# An antibody Fv against a bacterial DUF2958 protein

The starting design was an antibody Fv that sat across the strands of a bacterial DUF2958 domain-containing protein, with one loop reaching a helix near the target's N-terminus. All structures and effects on binding described here were computed, and none has been tested experimentally.

Target: MNSITSAALDQLPLSEIERVTFYKRDELTTDLISCEVCAANRDWFFHEEAQGWQLLLNHLAALPGFDADWFAAVSQPPFERSETIAYQRQ

Starting design: VH: QVQLVQSGAEVKKPGASVKVSCKASGYTSTNLKIHWVRQAPGQGLEWMGRINHDGSDIKYAPRLQDRVTMTRDTSTSTVYMELSSLRSEDTAVYYCARSGLAGYPGLDYWGQGTTVTVSS VL: DVVMTQSPLSLPVTLGQPASISCKSSQSLALEMGPVLLNWFQQRPGQSPRRLIYEVSHRSSGVPDRFSGSGSGTDFTLKISRVEAEDVGVYYCMQGGYIPATFGQGTRLEIK

Predicted complex (target, then binder):
Amino acid sequence: MNSITSAALDQLPLSEIERVTFYKRDELTTDLISCEVCAANRDWFFHEEAQGWQLLLNHLAALPGFDADWFAAVSQPPFERSETIAYQRQ
Amino acid sequence: QVQLVQSGAEVKKPGASVKVSCKASGYTSTNLKIHWVRQAPGQGLEWMGRINHDGSDIKYAPRLQDRVTMTRDTSTSTVYMELSSLRSEDTAVYYCARSGLAGYPGLDYWGQGTTVTVSS
Amino acid sequence: DVVMTQSPLSLPVTLGQPASISCKSSQSLALEMGPVLLNWFQQRPGQSPRRLIYEVSHRSSGVPDRFSGSGSGTDFTLKISRVEAEDVGVYYCMQGGYIPATFGQGTRLEIK
Repeated sequence: MNSITSAALDQLPLSEIERVTFYKRDELTTDLISCEVCAANRDWFFHEEAQGWQLLLNHLAALPGFDADWFAAVSQPPFERSETIAYQRQ
Repeated sequence: QVQLVQSGAEVKKPGASVKVSCKASGYTSTNLKIHWVRQAPGQGLEWMGRINHDGSDIKYAPRLQDRVTMTRDTSTSTVYMELSSLRSEDTAVYYCARSGLAGYPGLDYWGQGTTVTVSS
Repeated sequence: DVVMTQSPLSLPVTLGQPASISCKSSQSLALEMGPVLLNWFQQRPGQSPRRLIYEVSHRSSGVPDRFSGSGSGTDFTLKISRVEAEDVGVYYCMQGGYIPATFGQGTRLEIK
């Protein structure tokens, strides 16, 4: 996965974002948090070990009504599947 | 062990509508999307659209957007694709396929296909 | 729409010999971030399509290692190192990054 940079995030403007979902897989070897961003012309996929993950989070946090408590919602229960919708455009 | 089971074959007249169902089993993810892809006899694959788990995010192929409607019944884990104003060129096998769990789209599981025949 | 162009459209191959299928996109599938969503499918006669390759080069579960994918930008290739009788069918590339998702025209692989 290519690094997430501020310049690259210009390809994902907030106005095009329709839905942001954070999730964990139910695989036993990792509790890796991932993010799907559904945009008007494209779906984007990221995981927390990607370089620039915090830049992505800062970018998404500017969405109106973005769920600031998404981490708590997606982190439990440990080592099980979970998912939470952090943003949904009306 | 995801399974996608589609409704049975349909024969329709031009101008009618058809509604094909796709029931998913073996998943609990709210991020799973169901795509619809059709294949006319002897032809290639054409993507028609996709719908997410709760029906809140739907994308249609622009060529079909005026005639296709996708809906979801979350209580039965069933997705429906309805195609209206049928023409003979809509004769095809209609497939549902899912995007993979955990954020990797790729149509990793396909239904068995539903043959729709539009005869004049 | 992103147009996916496959070549050849018909591919007769002798058993045990390699096969190569090209897929070209009308615009780059390489993005500055995230995976390249280029997939390959096999459709055996009378069957639903089956995913072979996702993200350019990753084999799906249960796909023999004689299948491999490669490429970047606009140019992608599916290779079969040694064609077997069971490989007869039609092969499609697909891009899933842009909406609408689009398929190549298909390549019919036959044993000659």

Residues are numbered sequentially along each chain, not by an antibody scheme. VH supplied the salt bridges, pairing its K33, R50, D54 and K59 with target E36, D43, R19 and E18, respectively, while CDR-H3 lay against target Y23, R25 and F45. The VL side was more hydrophobic. In CDR-L1, VL M33 nestled among target I4, A8, L9, L12, W44 and F46, and VL L37 rested on target F45.

## The CDR-H2 salt bridges and the surface around target F45

The first design combined VH K59L with VH P105L and scored below the starting sequence. VH K59 had paired with target E18 and VH P105 had leaned on target F45, but the mutant could not be placed reliably on the target. Leucine cannot form the salt bridge, which may have mattered, although this design did not separate the two mutations.

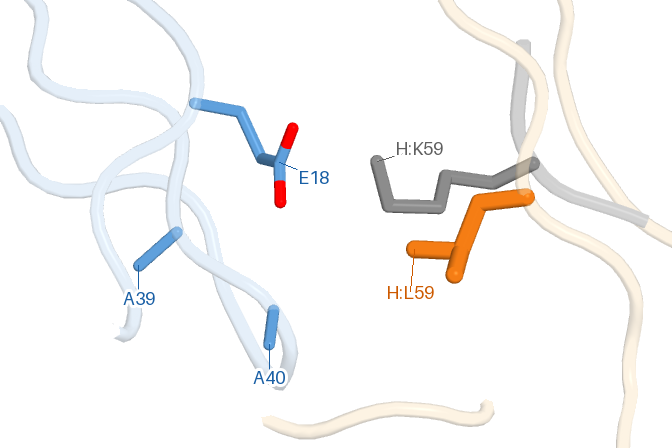
VH K59L near target E18, A39 and A40, with the old side chain in gray, the new one in orange and target residues in blue. These views use one predicted model apiece and draw its polar contacts as dashes; the description keeps to bonds found in a majority of the models.

VL L37F left predicted affinity about the same and was not kept. The phenylalanine lay against target F45 as the leucine had, while VH A102 lost its hold on target Y23. An aromatic ring offered no evident advantage here.

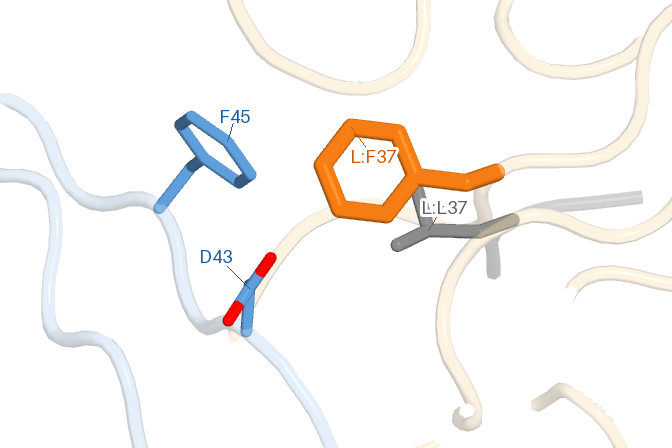
VL L37F beside target D43 and F45.

With VH D54W, computed binding was essentially unchanged, so the parent sequence stood. The salt bridge to target R19 gave way to a glancing contact with target E83. Elsewhere, VH S56 gained a backbone hydrogen bond to target R19 and VH Y104 came off target R25. The salt bridge was apparently either dispensable or compensated for.

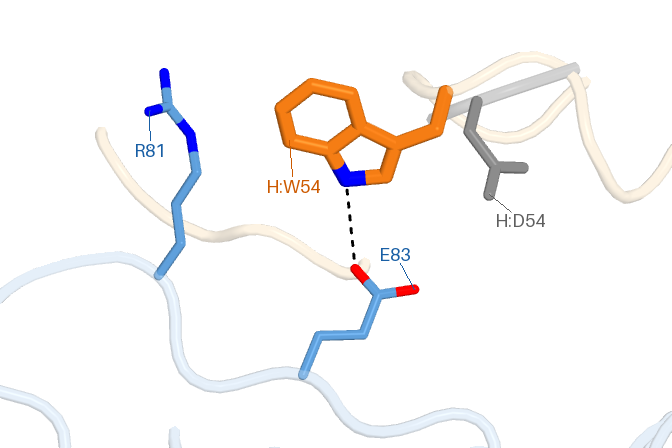
VH D54W with target R81 and E83, the old binder overlaid on the new pose.

## CDR-H3 and the hydrophobic contacts of CDR-L1

The VH A102M design scored level with the parent sequence and was set aside. The backbone hydrogen bond to target Y23 survived, but alanine's packing against that residue did not, and the longer side chain found no new partner.

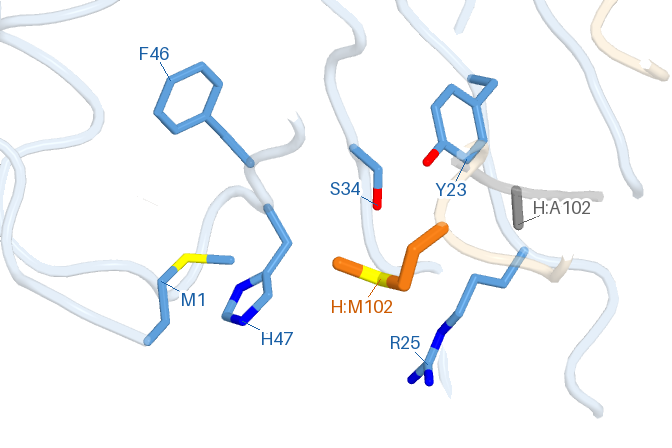
VH A102M among target residues including Y23, R25 and H47.

VL L31F made no appreciable difference to predicted affinity and was also dropped. Phenylalanine preserved the backbone hydrogen bond to target N2 and the contact with target R42, but lost leucine's contact with target W44. The hydrogen bond from VH A102 to target Y23 disappeared as well.

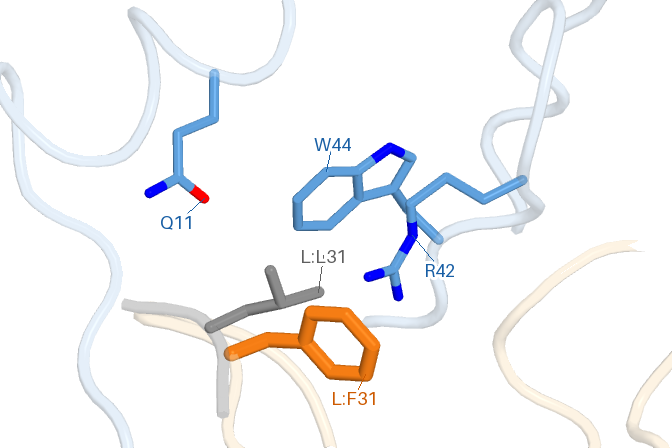
VL L31F near target Q11, R42 and W44.

Computed binding went up with VH A102E, and this design became the parent sequence. The contacts did not explain the gain. Glutamate gave up alanine's hydrogen bond and packing with target Y23 and sat near target E27, a like charge that would normally repel it. The only new packing was in another loop, between VH D57 and target C38.

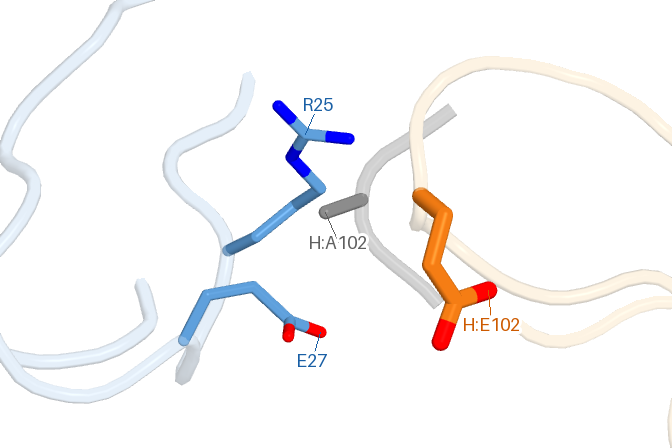
VH A102E with target R25 and E27, the old binder overlaid on the new pose.

The design carrying VL M33D was expected to be a weaker binder and was discarded. Methionine had filled the hydrophobic patch between the target's helix and its W44 and F46, whereas the aspartate version yielded no dependable binding geometry. A short, charged side chain would probably both lose that packing and pay a price for shedding water.

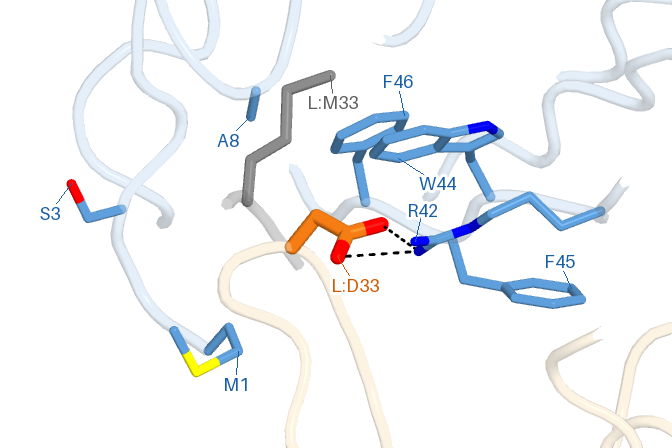
VL M33D among target residues including A8, W44 and F46.

VL L37I scored on a par with the parent sequence, so leucine stayed. Isoleucine still touched target F45. VL G97 gained a backbone hydrogen bond with target D43, while VH S29, D57 and K59 lost contacts with target E83, C38 and A40, respectively. All three hydrophobic residues seen at this position thus served about equally well.

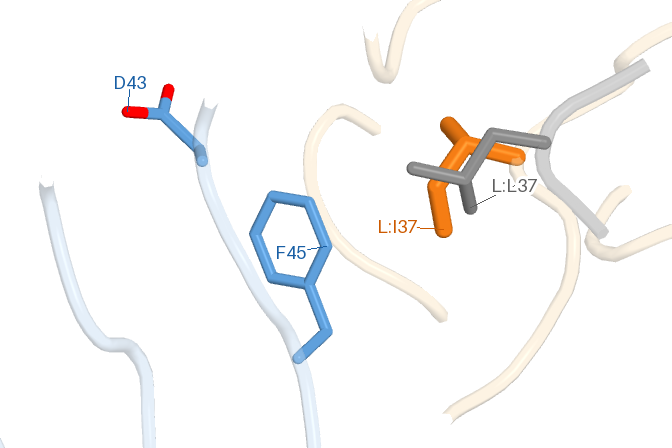
VL L37I beside target D43 and F45.

## The target's strands and N-terminus

Predicted affinity was lower for VH K59I, which was not adopted. Lysine had formed the salt bridge to target E18 and lain against target A40, and without it no trustworthy pose emerged. Both designs that put a hydrophobic residue here fared poorly, suggesting that lysine's charge and reach mattered.

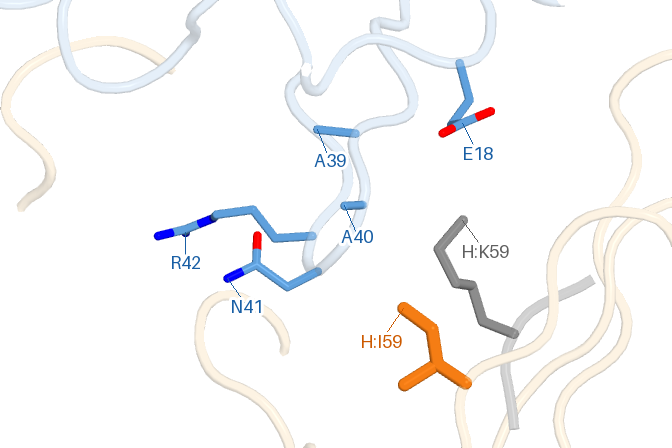
VH K59I near target E18, A40 and neighboring residues.

VL P35I scored above the parent sequence and was carried forward. Isoleucine retained proline's contacts with target M1 and F45, reached target H47, and formed a main-chain hydrogen bond with the backbone of target F45. Proline has no amide hydrogen to donate, so replacing it plausibly let the loop pair with this strand. In addition, VH N31 settled against target E83, and the backbones of VL G97 and target D43 became hydrogen bonded.

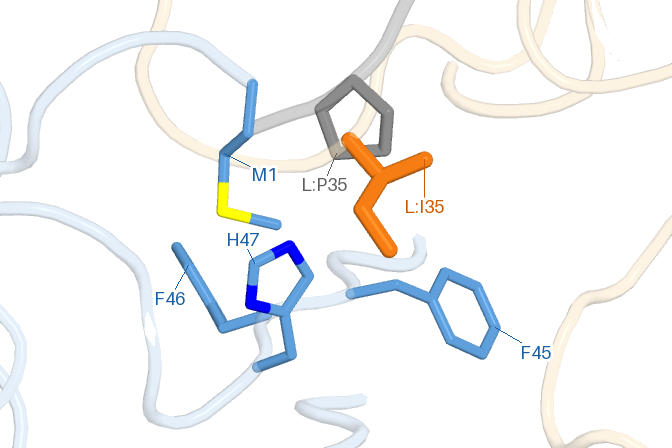
VL P35I with target M1, F45, F46 and H47.

Computed binding held steady with VH Y27F, and tyrosine was retained. Neither ring made a lasting contact with the target, consistent with the neutral result, although VH K59 lost a hydrogen bond to the backbone of target A39.

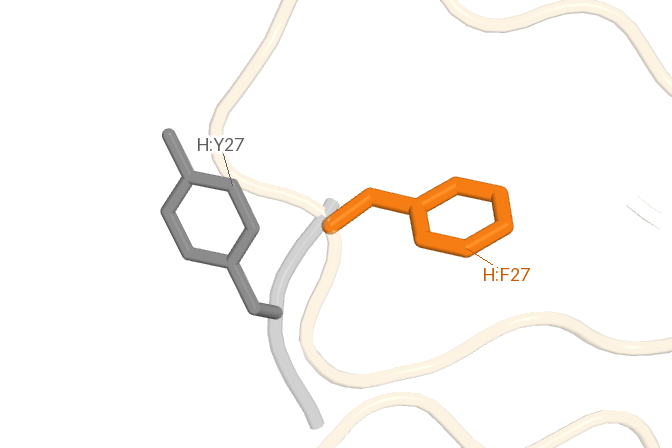
VH Y27F, the old binder overlaid on the new pose, with no target residue near enough to draw.

VL G34F sent computed binding down and was rejected. Glycine had only brushed the target, while phenylalanine made a backbone hydrogen bond to target N2 and pressed against target R42, W44 and F46. However, neighboring VL I35 lost target M1, and VH K59 lost its bond to target A39. The ring may have crowded the loop, or the backbone may have needed glycine's flexibility.

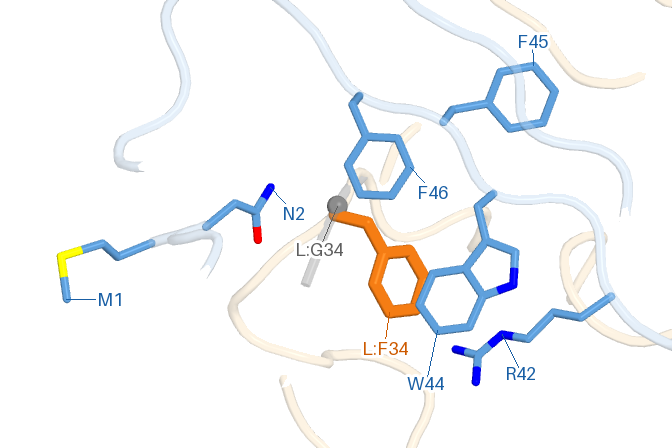
VL G34F among target residues including N2, R42, W44 and F46.

VL L31E gave a higher predicted affinity and joined the parent sequence. By this stage the leucine merely grazed target N2, as did the glutamate, and VH K59 lost its bond to target A39, so the contacts offered no explanation. Possibly a charged residue suited this lightly engaged position near target R42, though no salt bridge appeared.

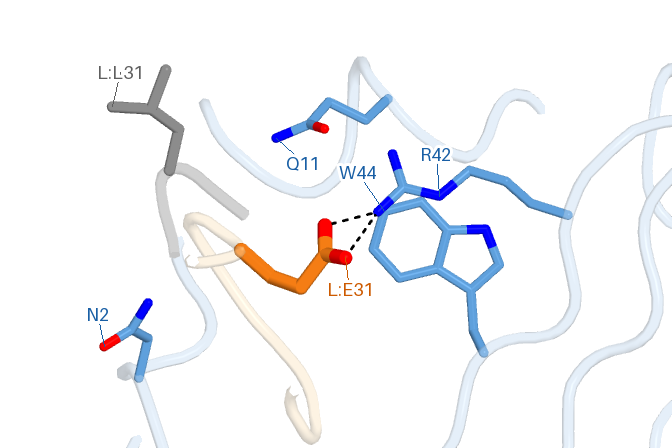
VL L31E near target N2, Q11, R42 and W44.

## The polar surface around target E18, R19 and R25

Together, VH D57N and VL Y54P produced a design expected to be a stronger binder, and both were kept. VH D57 had sat close to the like charge of target E18, and neutral asparagine made a hydrogen bond there instead. VL Y54, a framework residue, had hydrogen bonded to target E27, whereas proline made no steady contact.

Other contacts shifted too. VH K59 bonded to the backbone of target A40, VH L101 met target E83, and VH G103 gained a backbone hydrogen bond to target R25, while VH Y104 left target Y23 and F45. Relief of charge repulsion is a plausible contributor, but neither mutation was tried alone.

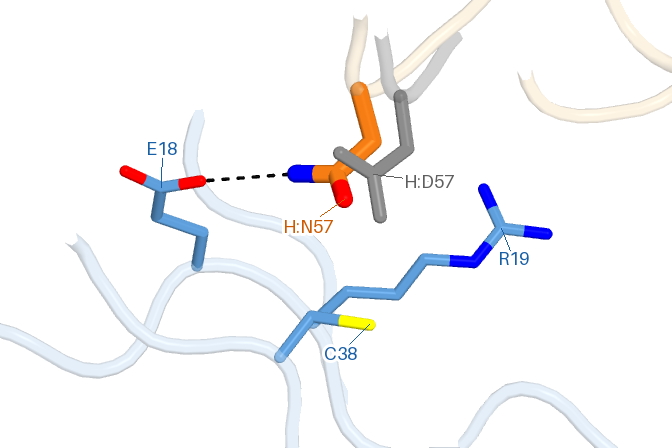
VH D57N with target E18, R19 and C38.

For VH P105S, predicted affinity was much the same, and the parent sequence kept its proline. Serine maintained the contact with target F45, although VL E31 lost a backbone hydrogen bond to target N2. The proline ring therefore seemed inessential.

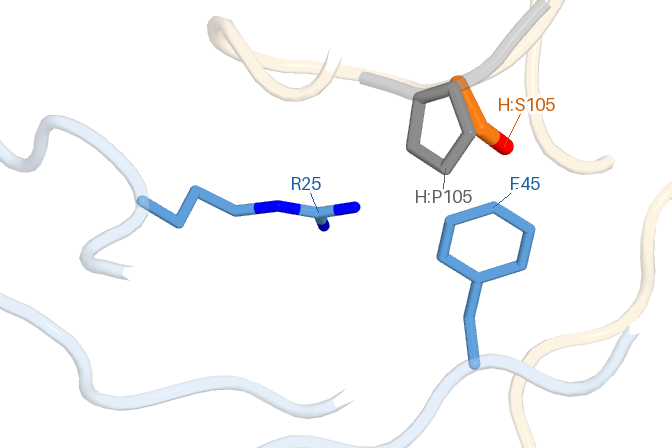
VH P105S beside target R25 and F45.

VH T30K scored neither clearly above nor below the parent sequence and was left out. Threonine by then only skimmed target E83. Lysine made a backbone hydrogen bond to target R19 and lay against target I85, and VH Y27 gained a hydrogen bond to target E83, yet these additions brought no clear benefit.

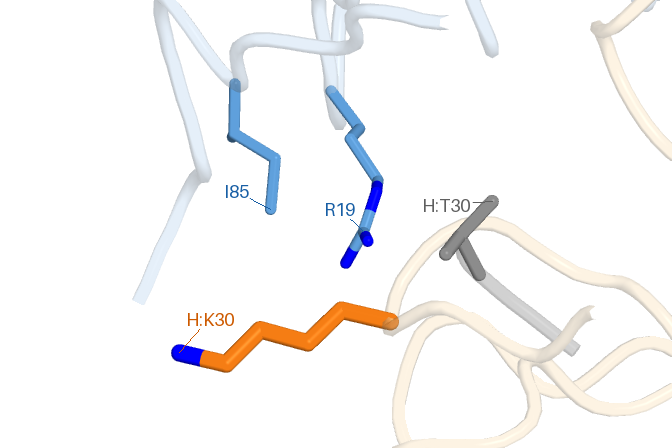
VH T30K with target R19 and I85, the old binder overlaid on the new pose.

## The interface as a whole

The best design carried VH D57N and A102E with VL L31E, P35I and Y54P. It scored far above the starting design, and its interface was predicted with moderate confidence.

Final design: VH: QVQLVQSGAEVKKPGASVKVSCKASGYTSTNLKIHWVRQAPGQGLEWMGRINHDGSNIKYAPRLQDRVTMTRDTSTSTVYMELSSLRSEDTAVYYCARSGLEGYPGLDYWGQGTTVTVSS VL: DVVMTQSPLSLPVTLGQPASISCKSSQSLAEEMGIVLLNWFQQRPGQSPRRLIPEVSHRSSGVPDRFSGSGSGTDFTLKISRVEAEDVGVYYCMQGGYIPATFGQGTRLEIK

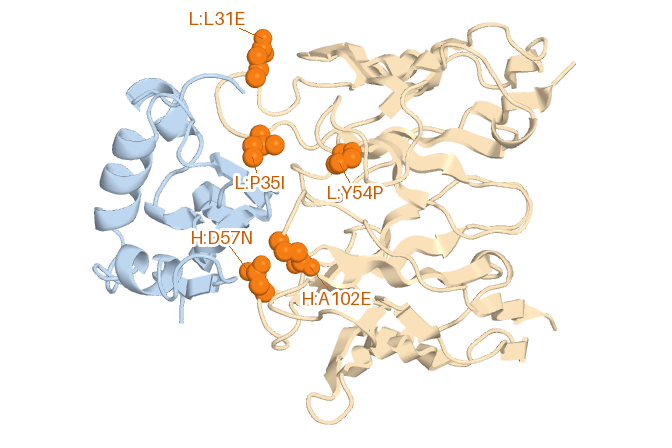
The final complex, with the target in pale blue, the binder in pale orange and side chains that differ from the start as orange spheres.

The predictions favored a binder that covers the target's hydrophobic patch and pairs with its backbone. That meant a flexible nonpolar side chain at VL M33, against the target's helix, W44 and F46, and a hydrophobic residue with a free backbone amide at VL I35, beside target F45. VL G97 and I99 extended the backbone pairing to target D43 and N41, and VL position 37 accepted leucine, isoleucine or phenylalanine.

On the polar side, the predictions favored lysine at VH 59 facing target E18. Neutral asparagine at VH 57 was favored too, though only examined together with VL P54. VH K33 and R50 kept their salt bridges to target E36 and D43 but were never varied, and glutamate was preferred at VH 102 and VL 31 for unclear reasons. The changes to avoid were a short acidic residue at VL 33, a bulky ring at VL 34 and a hydrophobic replacement for VH K59.